# Editing a minibinder against a DUF309 protein

The surface this minibinder covers is largely helical, with hydrophobic side chains set among polar and charged ones. It belongs to a DUF309 domain-containing protein from Hyphomicrobiaceae. All structures and binding outcomes described here are computed, not measured.

Target sequence: MVSFGPEVRKSFPLPVWPHRPGENERPKEDLRSPVSSSLDLQLSSMNWASHDAYLYGFFLYRWGYYWEAHEIWEPVWMQCPPNSIERLLLQAIIQIANAALKESQHKTKAATRLQSIALELLREVIVRRNGACVSDSFLGVELEELEGQLQRVV

Starting binder: QTLRELAEAAQGSFDAQDALLDRIDAEAAAAGWSDDSYSLRYNPLADPQWELLDADGNVLDFDEAFQ

Predicted structure:
């Protein structure tokens, strides 16, 4: 499993079970309600450390809630400007969550394809960051560390 | 819906990205292409931004792919 992203110090709820489409039903709880105030807030370098939906996605992902991580990150991704670096990173991490979901369903080829897509997106993020900044960390993600993990699994 | 229309939709929807991937796999299989003879790449400077590649890295035309 790929491990990445900022430490999440906040206490977030977990749904009663992780959803696996086609294998179980969704829990009845509203996934978005704990973070509803941040879902229409544009993610940025100035706010990522307090952006509840962004952080909740990492919390969900680390607890094996891969479908839920995708679902929480998707509205955050929608708020990012087209072609922004933030949108590319969210696109990459959502594909990592989707790959983990496919792996949990024993769909290894589908998982590897999604990881390859995520790797290409992450490389574009790294290229844009190298042209503007020397820091390897972006939005709490260690970019070259994550690239190395993806390269080893594709 | 055509591959090109799905690729355009995939720019704003992960559901459309999943549909694009499934549809590419189905059309490739029907045309006898092996799994490792094509891939999908995101190029933010392209139109559509999702590009279909052959094994040599050539960009395929969505309208003519798997003919």
């Amino acid at each position: 499993m790929v491990s990445f992203g900022p430490e999440v110090r906040k206490s977030f709820p977990l749904p009663v079970w992780p959803h696996r489409p086609g294998e179980n039903e969704r829990p009845k709880e509203d996934l978005r309600s704990p973070v509803s105030s941040s879902l229409d807030l544009q993610l940025s370098s100035m706010n990522w450390a307090s952006h509840d939906a962004y952080l909740y996605g990492f919390f969900l992902y680390r607890w094996g809630y891969y479908w839920e991580a995708h679902e929480i990150w998707e509205p955050v991704w929608m708020q990012c400007p087209p072609n922004s670096i933030e949108r590319l990173l969210l696109q990459a991490i959502i594909q990592i969550a989707n790959a983990a979901l496919k792996e949990s369903q024993h769909k290894t080829k589908a998982a590897t394809r999604l990881q390859s897509i995520a790797l290409e997106l992450l490389r574009e993020v790294i290229v844009r960051r190298n042209g503007a900044c020397v820091s390897d960390s972006f939005l709490g993600v260690e970019l070259e560390e994550l690239e190395g993990q993806l390269q080893r699994v594709v | 819906q055509t591959l090109r229309e799905l690729a355009e939709a995939a720019q704003g929807s992960f559901d459309a990205q999943d549909a694009l991937l499934d549809r590419i796999d189905a059309e490739a299989a029907a045309a006898g292409w092996s799994d490792d003879s094509y891939s999908l790449r995101y190029n933010p400077l392209a139109d559509p931004q999702w590009e279909l590649l052959d094994a040599d890295g050539n960009v395929l035309d969505f309208d003519e792919a798997f003919q």

The binder has 67 residues, and every residue named with a higher number belongs to the target. At the start, the binder's second helix lays Phe14 against the target's Glu74, Trp77, Gln91, Ile94 and Gln95, and Leu21 against Arg113 and Ile117. Gln17 hydrogen-bonds to Gln95, while Asp25 and Asp35 form salt bridges with Arg113 and Lys109, respectively. From the binder's strands, Tyr42 reaches Leu88 and Leu121, and Trp50 reaches Ile117.

Each variant is built on, and compared with, the working design, meaning the best one so far.

## The first helix and the region around Gln95

Q11E, in the binder's first helix, ranks far better and becomes the working design. Gln11 only grazes the target's Trp77 and Arg87, and Glu11 grazes just Trp77, so local contacts do not explain the gain. Elsewhere, the binder's Asp18 gains a salt bridge to Lys102, and Asp25 settles against Lys109 and Arg113. The added negative charge may act indirectly.

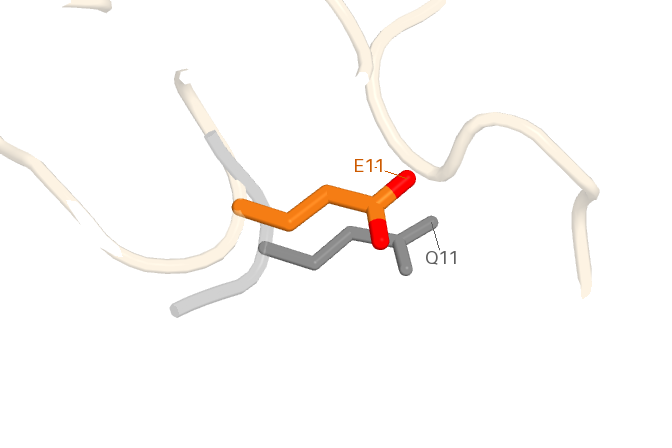
Q11E, with the old side chain in gray and the new in orange; target residues, blue in these close-ups, are too distant to appear here. Throughout, dashed lines are the polar contacts of just the one model drawn; the text follows the consensus of the predictions, so the two can differ.

Combining F14Y, Q17L and Y38F is predicted to be deleterious, and the edits are dropped. Tyr14 meets the target's His70 but gives up Trp77, Gln91 and Gln95. Leu17 cannot hydrogen-bond to Gln95, and Phe38, in the first strand, stays against Arg113 but lacks the hydroxyl that bonded to it. The binder's Arg41 gains contact with Glu120, while Leu21 leaves Ile117. No single edit can be blamed from this variant.

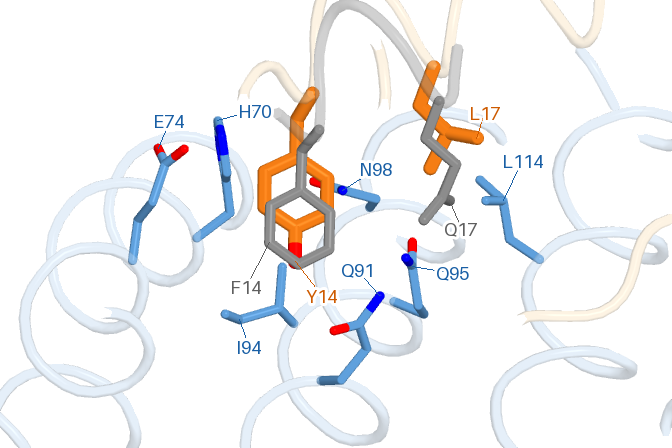
F14Y and Q17L, with target residues including His70, Glu74, Ile94 and Gln95.

With Q17S alone, predicted binding is much weaker. The hydrogen bond to the target's Gln95 disappears, and the binder's Asp25 no longer rests on Lys109. Serine is polar but probably too short to span the gap, so Gln17 stays.

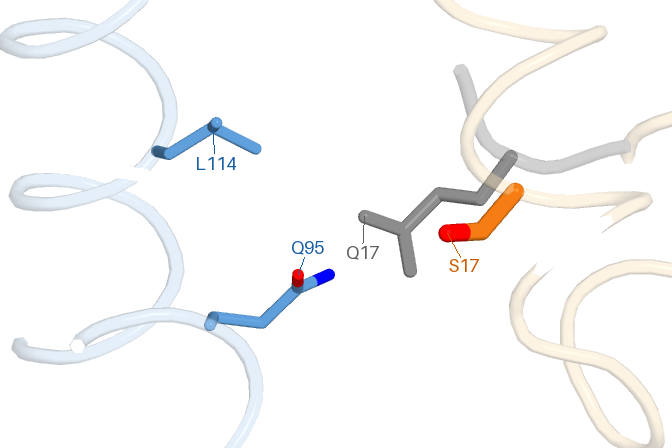
Q17S beside the target's Gln95 and Leu114.

## The patch around Arg113 and Ile117

L21F, in the second helix, is predicted to be beneficial and is carried forward. In the working design Leu21 lies against the target's Leu114 and Ile117; Phe21 keeps both and adds Arg113. A broad ring plausibly covers the hydrophobic pair and the arginine together. The gain comes even though Asp25 loses its close fit against Lys109 and Arg113, and Asp35 loses a backbone hydrogen bond to Arg113.

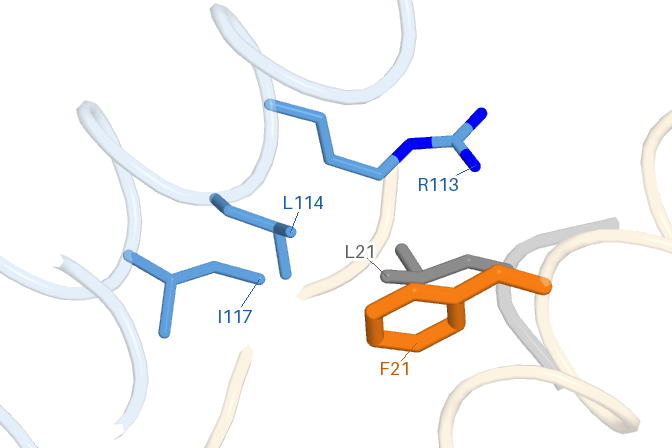
L21F with the target's Arg113, Leu114 and Ile117.

F21K ranks far worse and is discarded. The variant cannot be placed reliably on the target, so its contacts are unknown. A likely reason is that lysine takes the ring away from Leu114 and Ile117 while bringing a positive charge near Arg113.

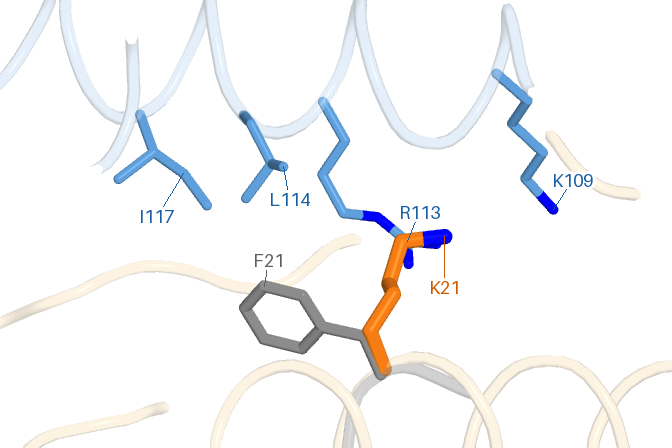
F21K, laid onto the earlier design's pose, with the target's Lys109, Arg113, Leu114 and Ile117.

Predicted binding is much weaker for Y38R, which is also set aside. In the working design the binder's Tyr38 hydrogen-bonds to Lys109, whereas Arg38 finds no lasting partner. The target's Lys109 and Arg113 probably make this a poor place for another positive charge.

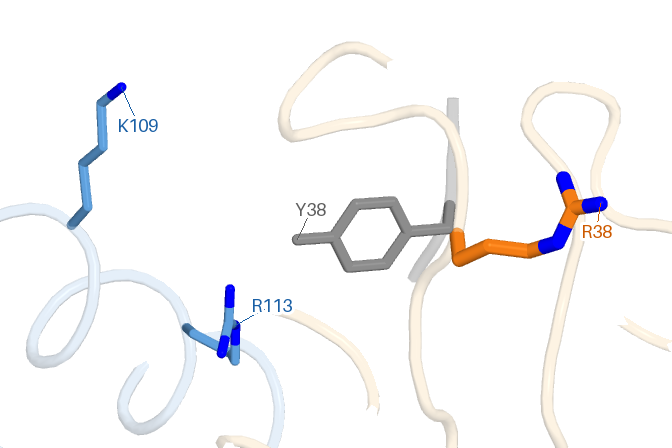
Y38R near the target's Lys109 and Arg113.

## The Trp77 site and its rim

F14Y on its own ranks worse, so Phe14 is retained. The phenylalanine now nestles among the target's His70, Glu74, Trp77, Gln91, Ile94 and Gln95, and tyrosine holds only His70. The binder's Asp25 also loses a salt bridge with Lys109. The site seems to have no suitable place for the added hydroxyl.

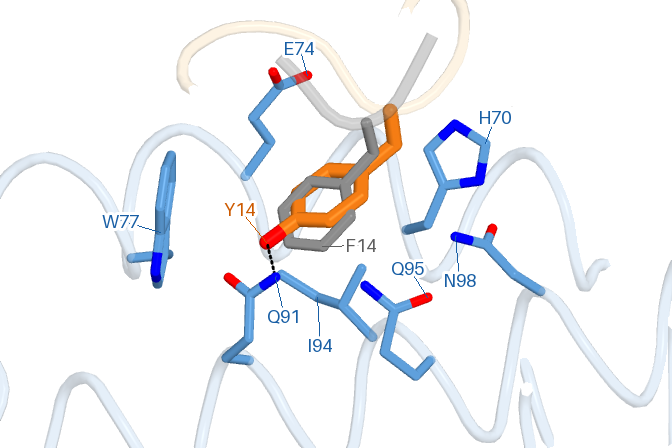
F14Y among target residues including His70, Glu74, Trp77 and Ile94.

Together, G12N, L20F and S34G are predicted to be beneficial, and all three enter the working design. Asn12, in the first helix, brushes the target's Glu74 and Trp77 as glycine did, and also Met78. Position 20 in the second helix and position 34 in a loop have no persistent target contact before or after. These contacts do not account for the improvement. An effect on the binder's own shape is possible, but the credit belongs to the set.

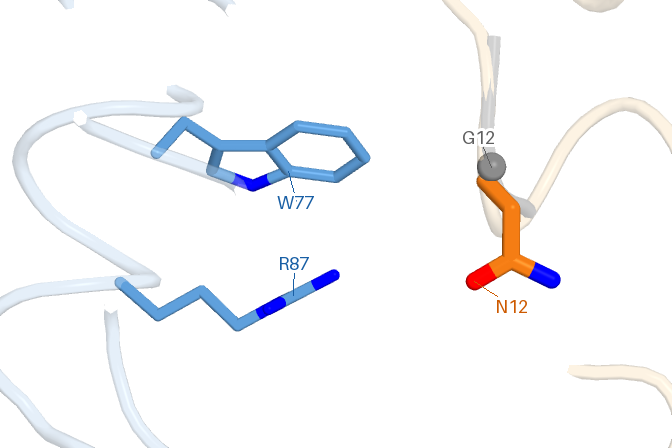
G12N with the target's Trp77 and Arg87.

N12L is predicted to be neutral, and Asn12 is kept. Leucine skims the target's Glu74 and Trp77 and no longer reaches Met78. Since a polar and a hydrophobic side chain fare alike, this rim position appears to contribute little directly.

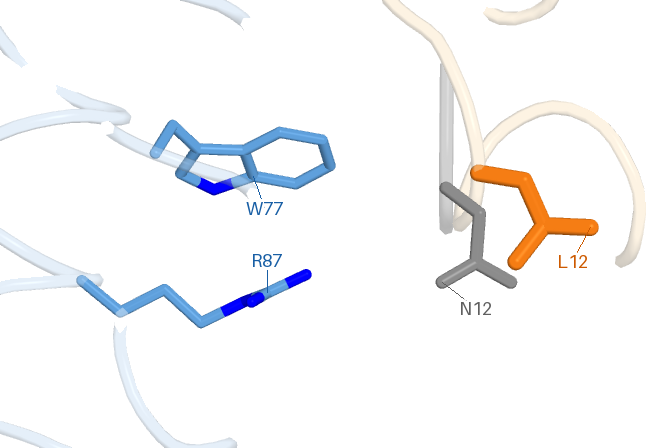
N12L with the target's Trp77 and Arg87.

For F14M, predicted binding is much weaker, and the edit is dropped. Met14 touches the target's His70, Ile94 and Asn98 but abandons Glu74, Trp77, Gln91 and Gln95. Hydrophobicity alone seems insufficient, as a flexible chain cannot offer the broad, flat face of a ring.

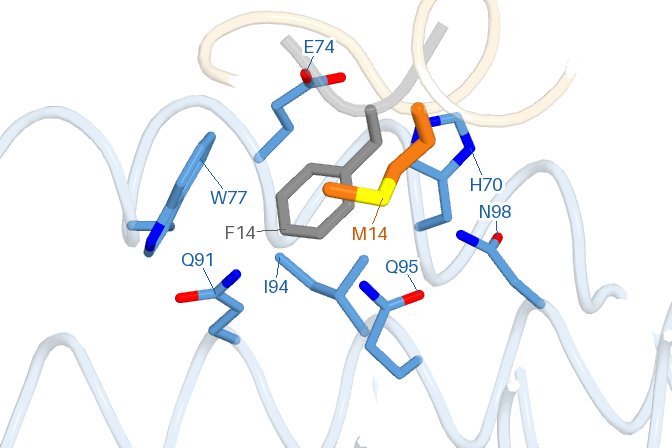
F14M with target residues including His70, Trp77, Ile94 and Asn98.

F14Y, now made in the design carrying Asn12, Phe20 and Gly34, ranks far worse and is not adopted. Tyr14 again leans only on the target's His70. A backbone hydrogen bond to Glu74 appears, but it evidently does not make up for the lost fit against Trp77, Ile94 and their neighbors.

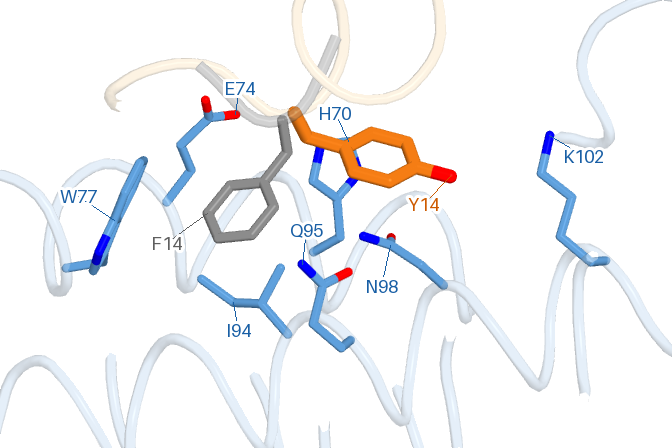
F14Y with target residues including His70, Glu74, Trp77 and Lys102.

## Along the second helix and into the loop

D25Q is predicted to be strongly deleterious, leaving the working design unchanged. Asp25 forms a salt bridge with the target's Arg113, while uncharged Gln25 makes no stable contact. The binder's Phe21 and Leu40 also lose Arg113, and Asp35 no longer lies snugly against Lys109. This suggests that the salt bridge holds the arginine where other binder residues can rest on it.

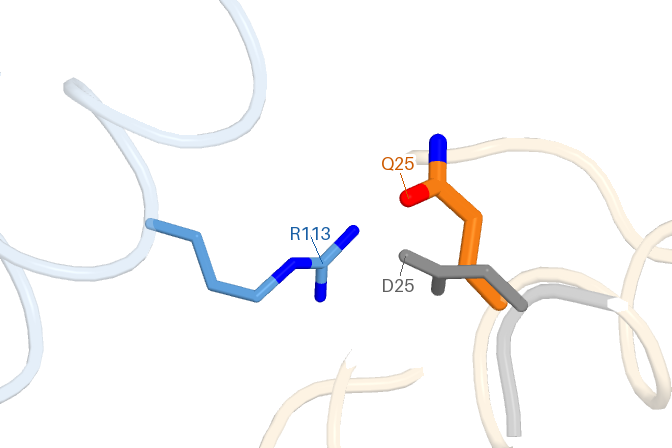
D25Q beside the target's Arg113.

F14H ranks far worse and is rejected. His14 stays against the target's Glu74, Trp77 and Ile94 and hydrogen-bonds to Glu74, including through backbone, but loses His70, Gln91 and Gln95. The smaller, more polar ring probably fills the site less well, and new hydrogen bonds do not guarantee a better design.

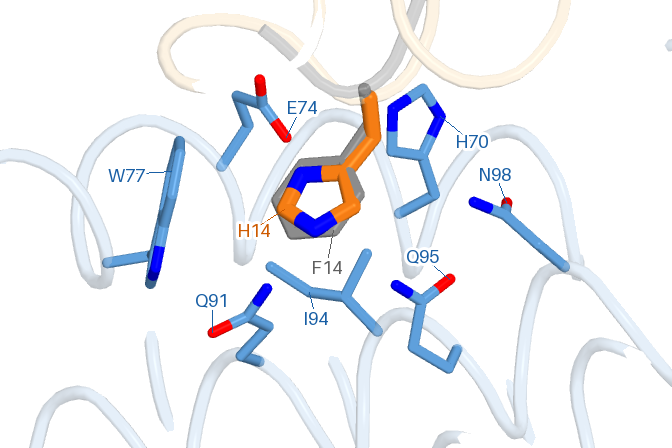
F14H with target residues including His70, Glu74, Trp77 and Ile94.

With F14M, D25V and D35Y together, predicted binding is much weaker, and none is kept. No trustworthy arrangement of the complex emerges. The edits remove the ring at the Trp77 site and the acids that pair with the target's Arg113 and Lys109. F14M is already costly alone, and the shares of the other two are unknown.

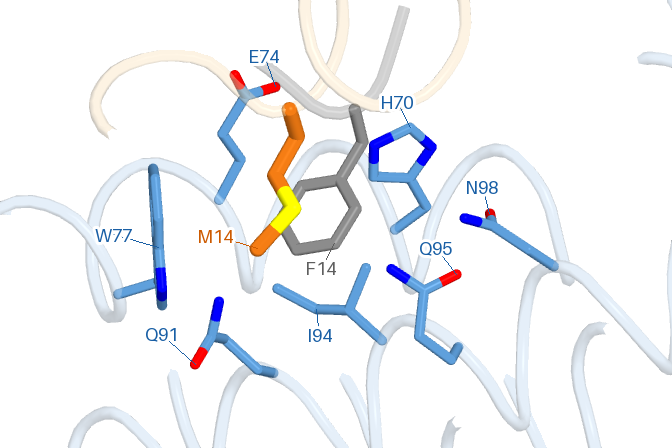
F14M, one edit of this variant, with target residues including Glu74, Trp77 and Ile94.

The reversion F21L ranks far worse, so Phe21 remains. Leucine keeps the target's Arg113 but loses Leu114 and Ile117, and the binder's Leu40 slips off Arg113. The binder's Asp15 is no longer close to the like-charged Glu71, but any relief is apparently too small to compensate. The result supports the idea that this patch suits the larger ring.

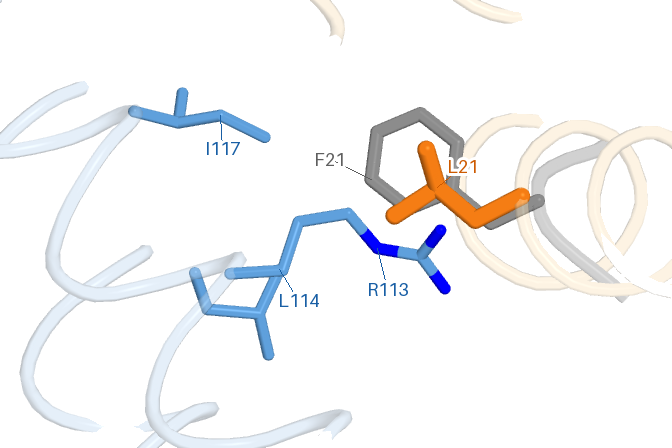
F21L with the target's Arg113, Leu114 and Ile117.

## The first strand and the wider interface

Y42F, in the first strand, ranks about the same, and Tyr42 is kept. Either ring rests against the target's Gln91 and Leu121, so the hydroxyl appears dispensable. The close approach of the binder's Asp15 to Glu71 vanishes here too, with no clear benefit.

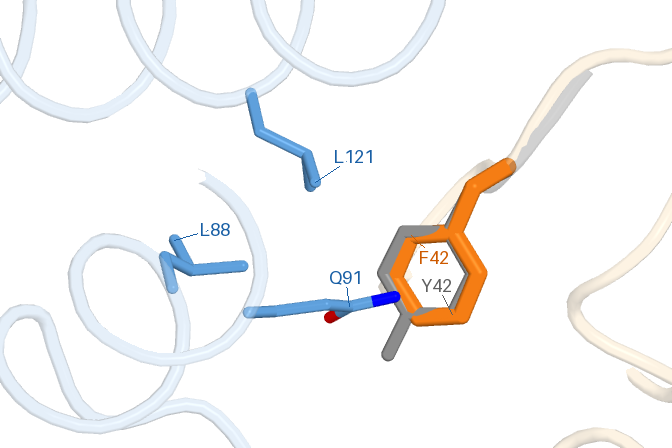
Y42F with the target's Leu88, Gln91 and Leu121.

The combination of F14M, D35E and Y42R is predicted to be strongly deleterious and is discarded. Met14 holds the target's Trp77, Gln91, Ile94 and Gln95 but not His70 or Glu74. Glu35 stays against Lys109, with a backbone hydrogen bond in place of the salt bridge, and Arg42 loses Gln91 and Leu121. Elsewhere, the binder's Asp22 pairs with Lys102, and Asp15 bonds to His70 while nearing the like-charged Glu74. With F14M present, the other edits cannot be judged separately.

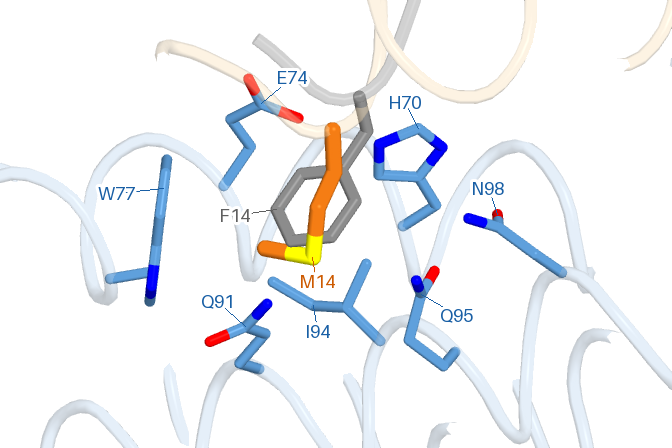
F14M as part of this variant, with target residues including Trp77, Gln91, Ile94 and Gln95.

Predicted binding is much weaker with E11D, F14M and D35T, which are not carried forward. Asp11 only skims the target's Trp77 and Arg87. Met14 keeps the phenylalanine's partners except Gln95 and adds a backbone hydrogen bond to Glu74. Thr35 has no charge for the salt bridge and scarcely reaches Lys109, and the binder's Leu40 loses Arg113. Losing the ring, the charge or both could explain the result.

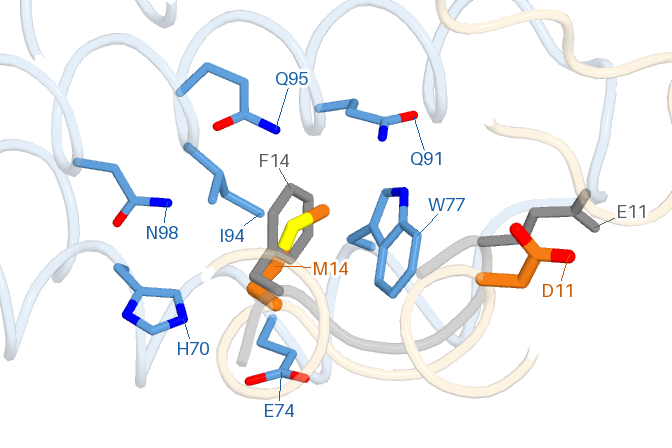
F14M and E11D, with target residues including His70, Glu74, Trp77 and Ile94.

N12D, F14L and F21Y together rank far worse, and the working design stands. The variant's position on the target is too uncertain for contacts to be read. It puts an acid near the target's Glu74, removes the ring from the Trp77 site and adds a hydroxyl at the Leu114 and Ile117 patch. Any of these might contribute.

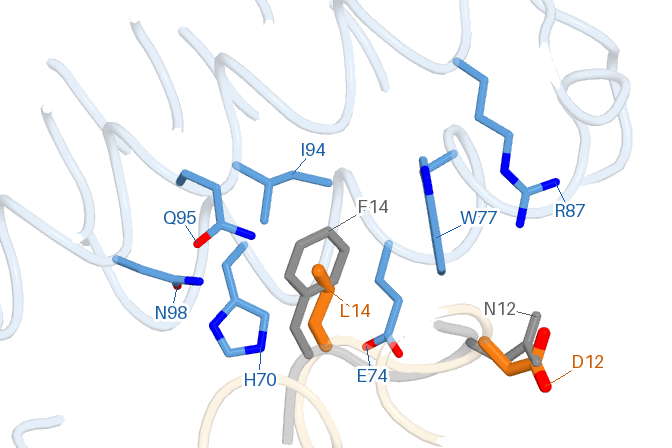
F14L and N12D, with target residues including Glu74, Trp77, Arg87 and Ile94.

## The complex as a whole

The best design carries Q11E, G12N, L20F, L21F and S34G. It ranks far better than the starting binder, and its interface is predicted with confidence.

Final binder: QTLRELAEAAENSFDAQDAFFDRIDAEAAAAGWGDDSYSLRYNPLADPQWELLDADGNVLDFDEAFQ

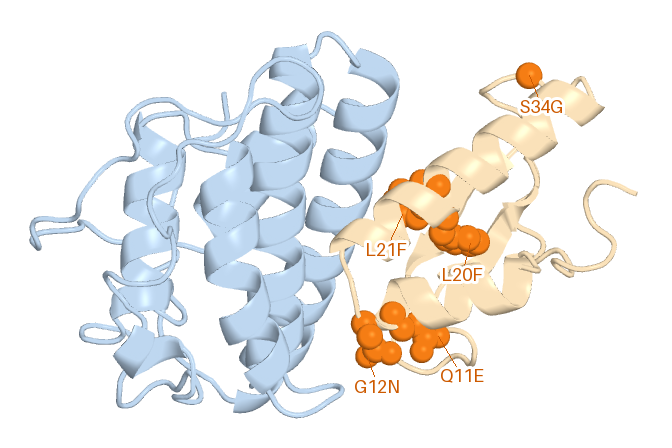
The final complex, with the target in pale blue, the binder in pale orange and the side chains that differ from the start as orange spheres.

## What this target wants from a binder

The predictions favor two phenylalanines on the binder's second helix. Phe14 fills the site around the target's Trp77 and Ile94, where tyrosine, methionine and histidine all rank worse. Phe21 covers Arg113, Leu114 and Ile117, outperforming leucine and lysine.

Around these rings, the predictions favor a polar side chain long enough to reach Gln95, as Gln17 is, and acids facing the target's positive charges. Asp25 opposite Arg113 has the most direct support. Asp18 pairs with Lys102 and Asp35 with Lys109, though neither is edited alone. Glu11 is preferred to glutamine despite making little contact.

The binder's Leu40, Pro44 and Trp50 extend the modelled interface over Arg113, Leu88 and Ile117, respectively, but go untested. There is some freedom at position 42, which accepts tyrosine or phenylalanine, and at position 12, which accepts asparagine or leucine.

The predictions argue against positive charges at positions 21 and 38, against neutralizing Asp25 or shortening Gln17, and against trading the close fit of Phe14 for extra hydrogen bonds.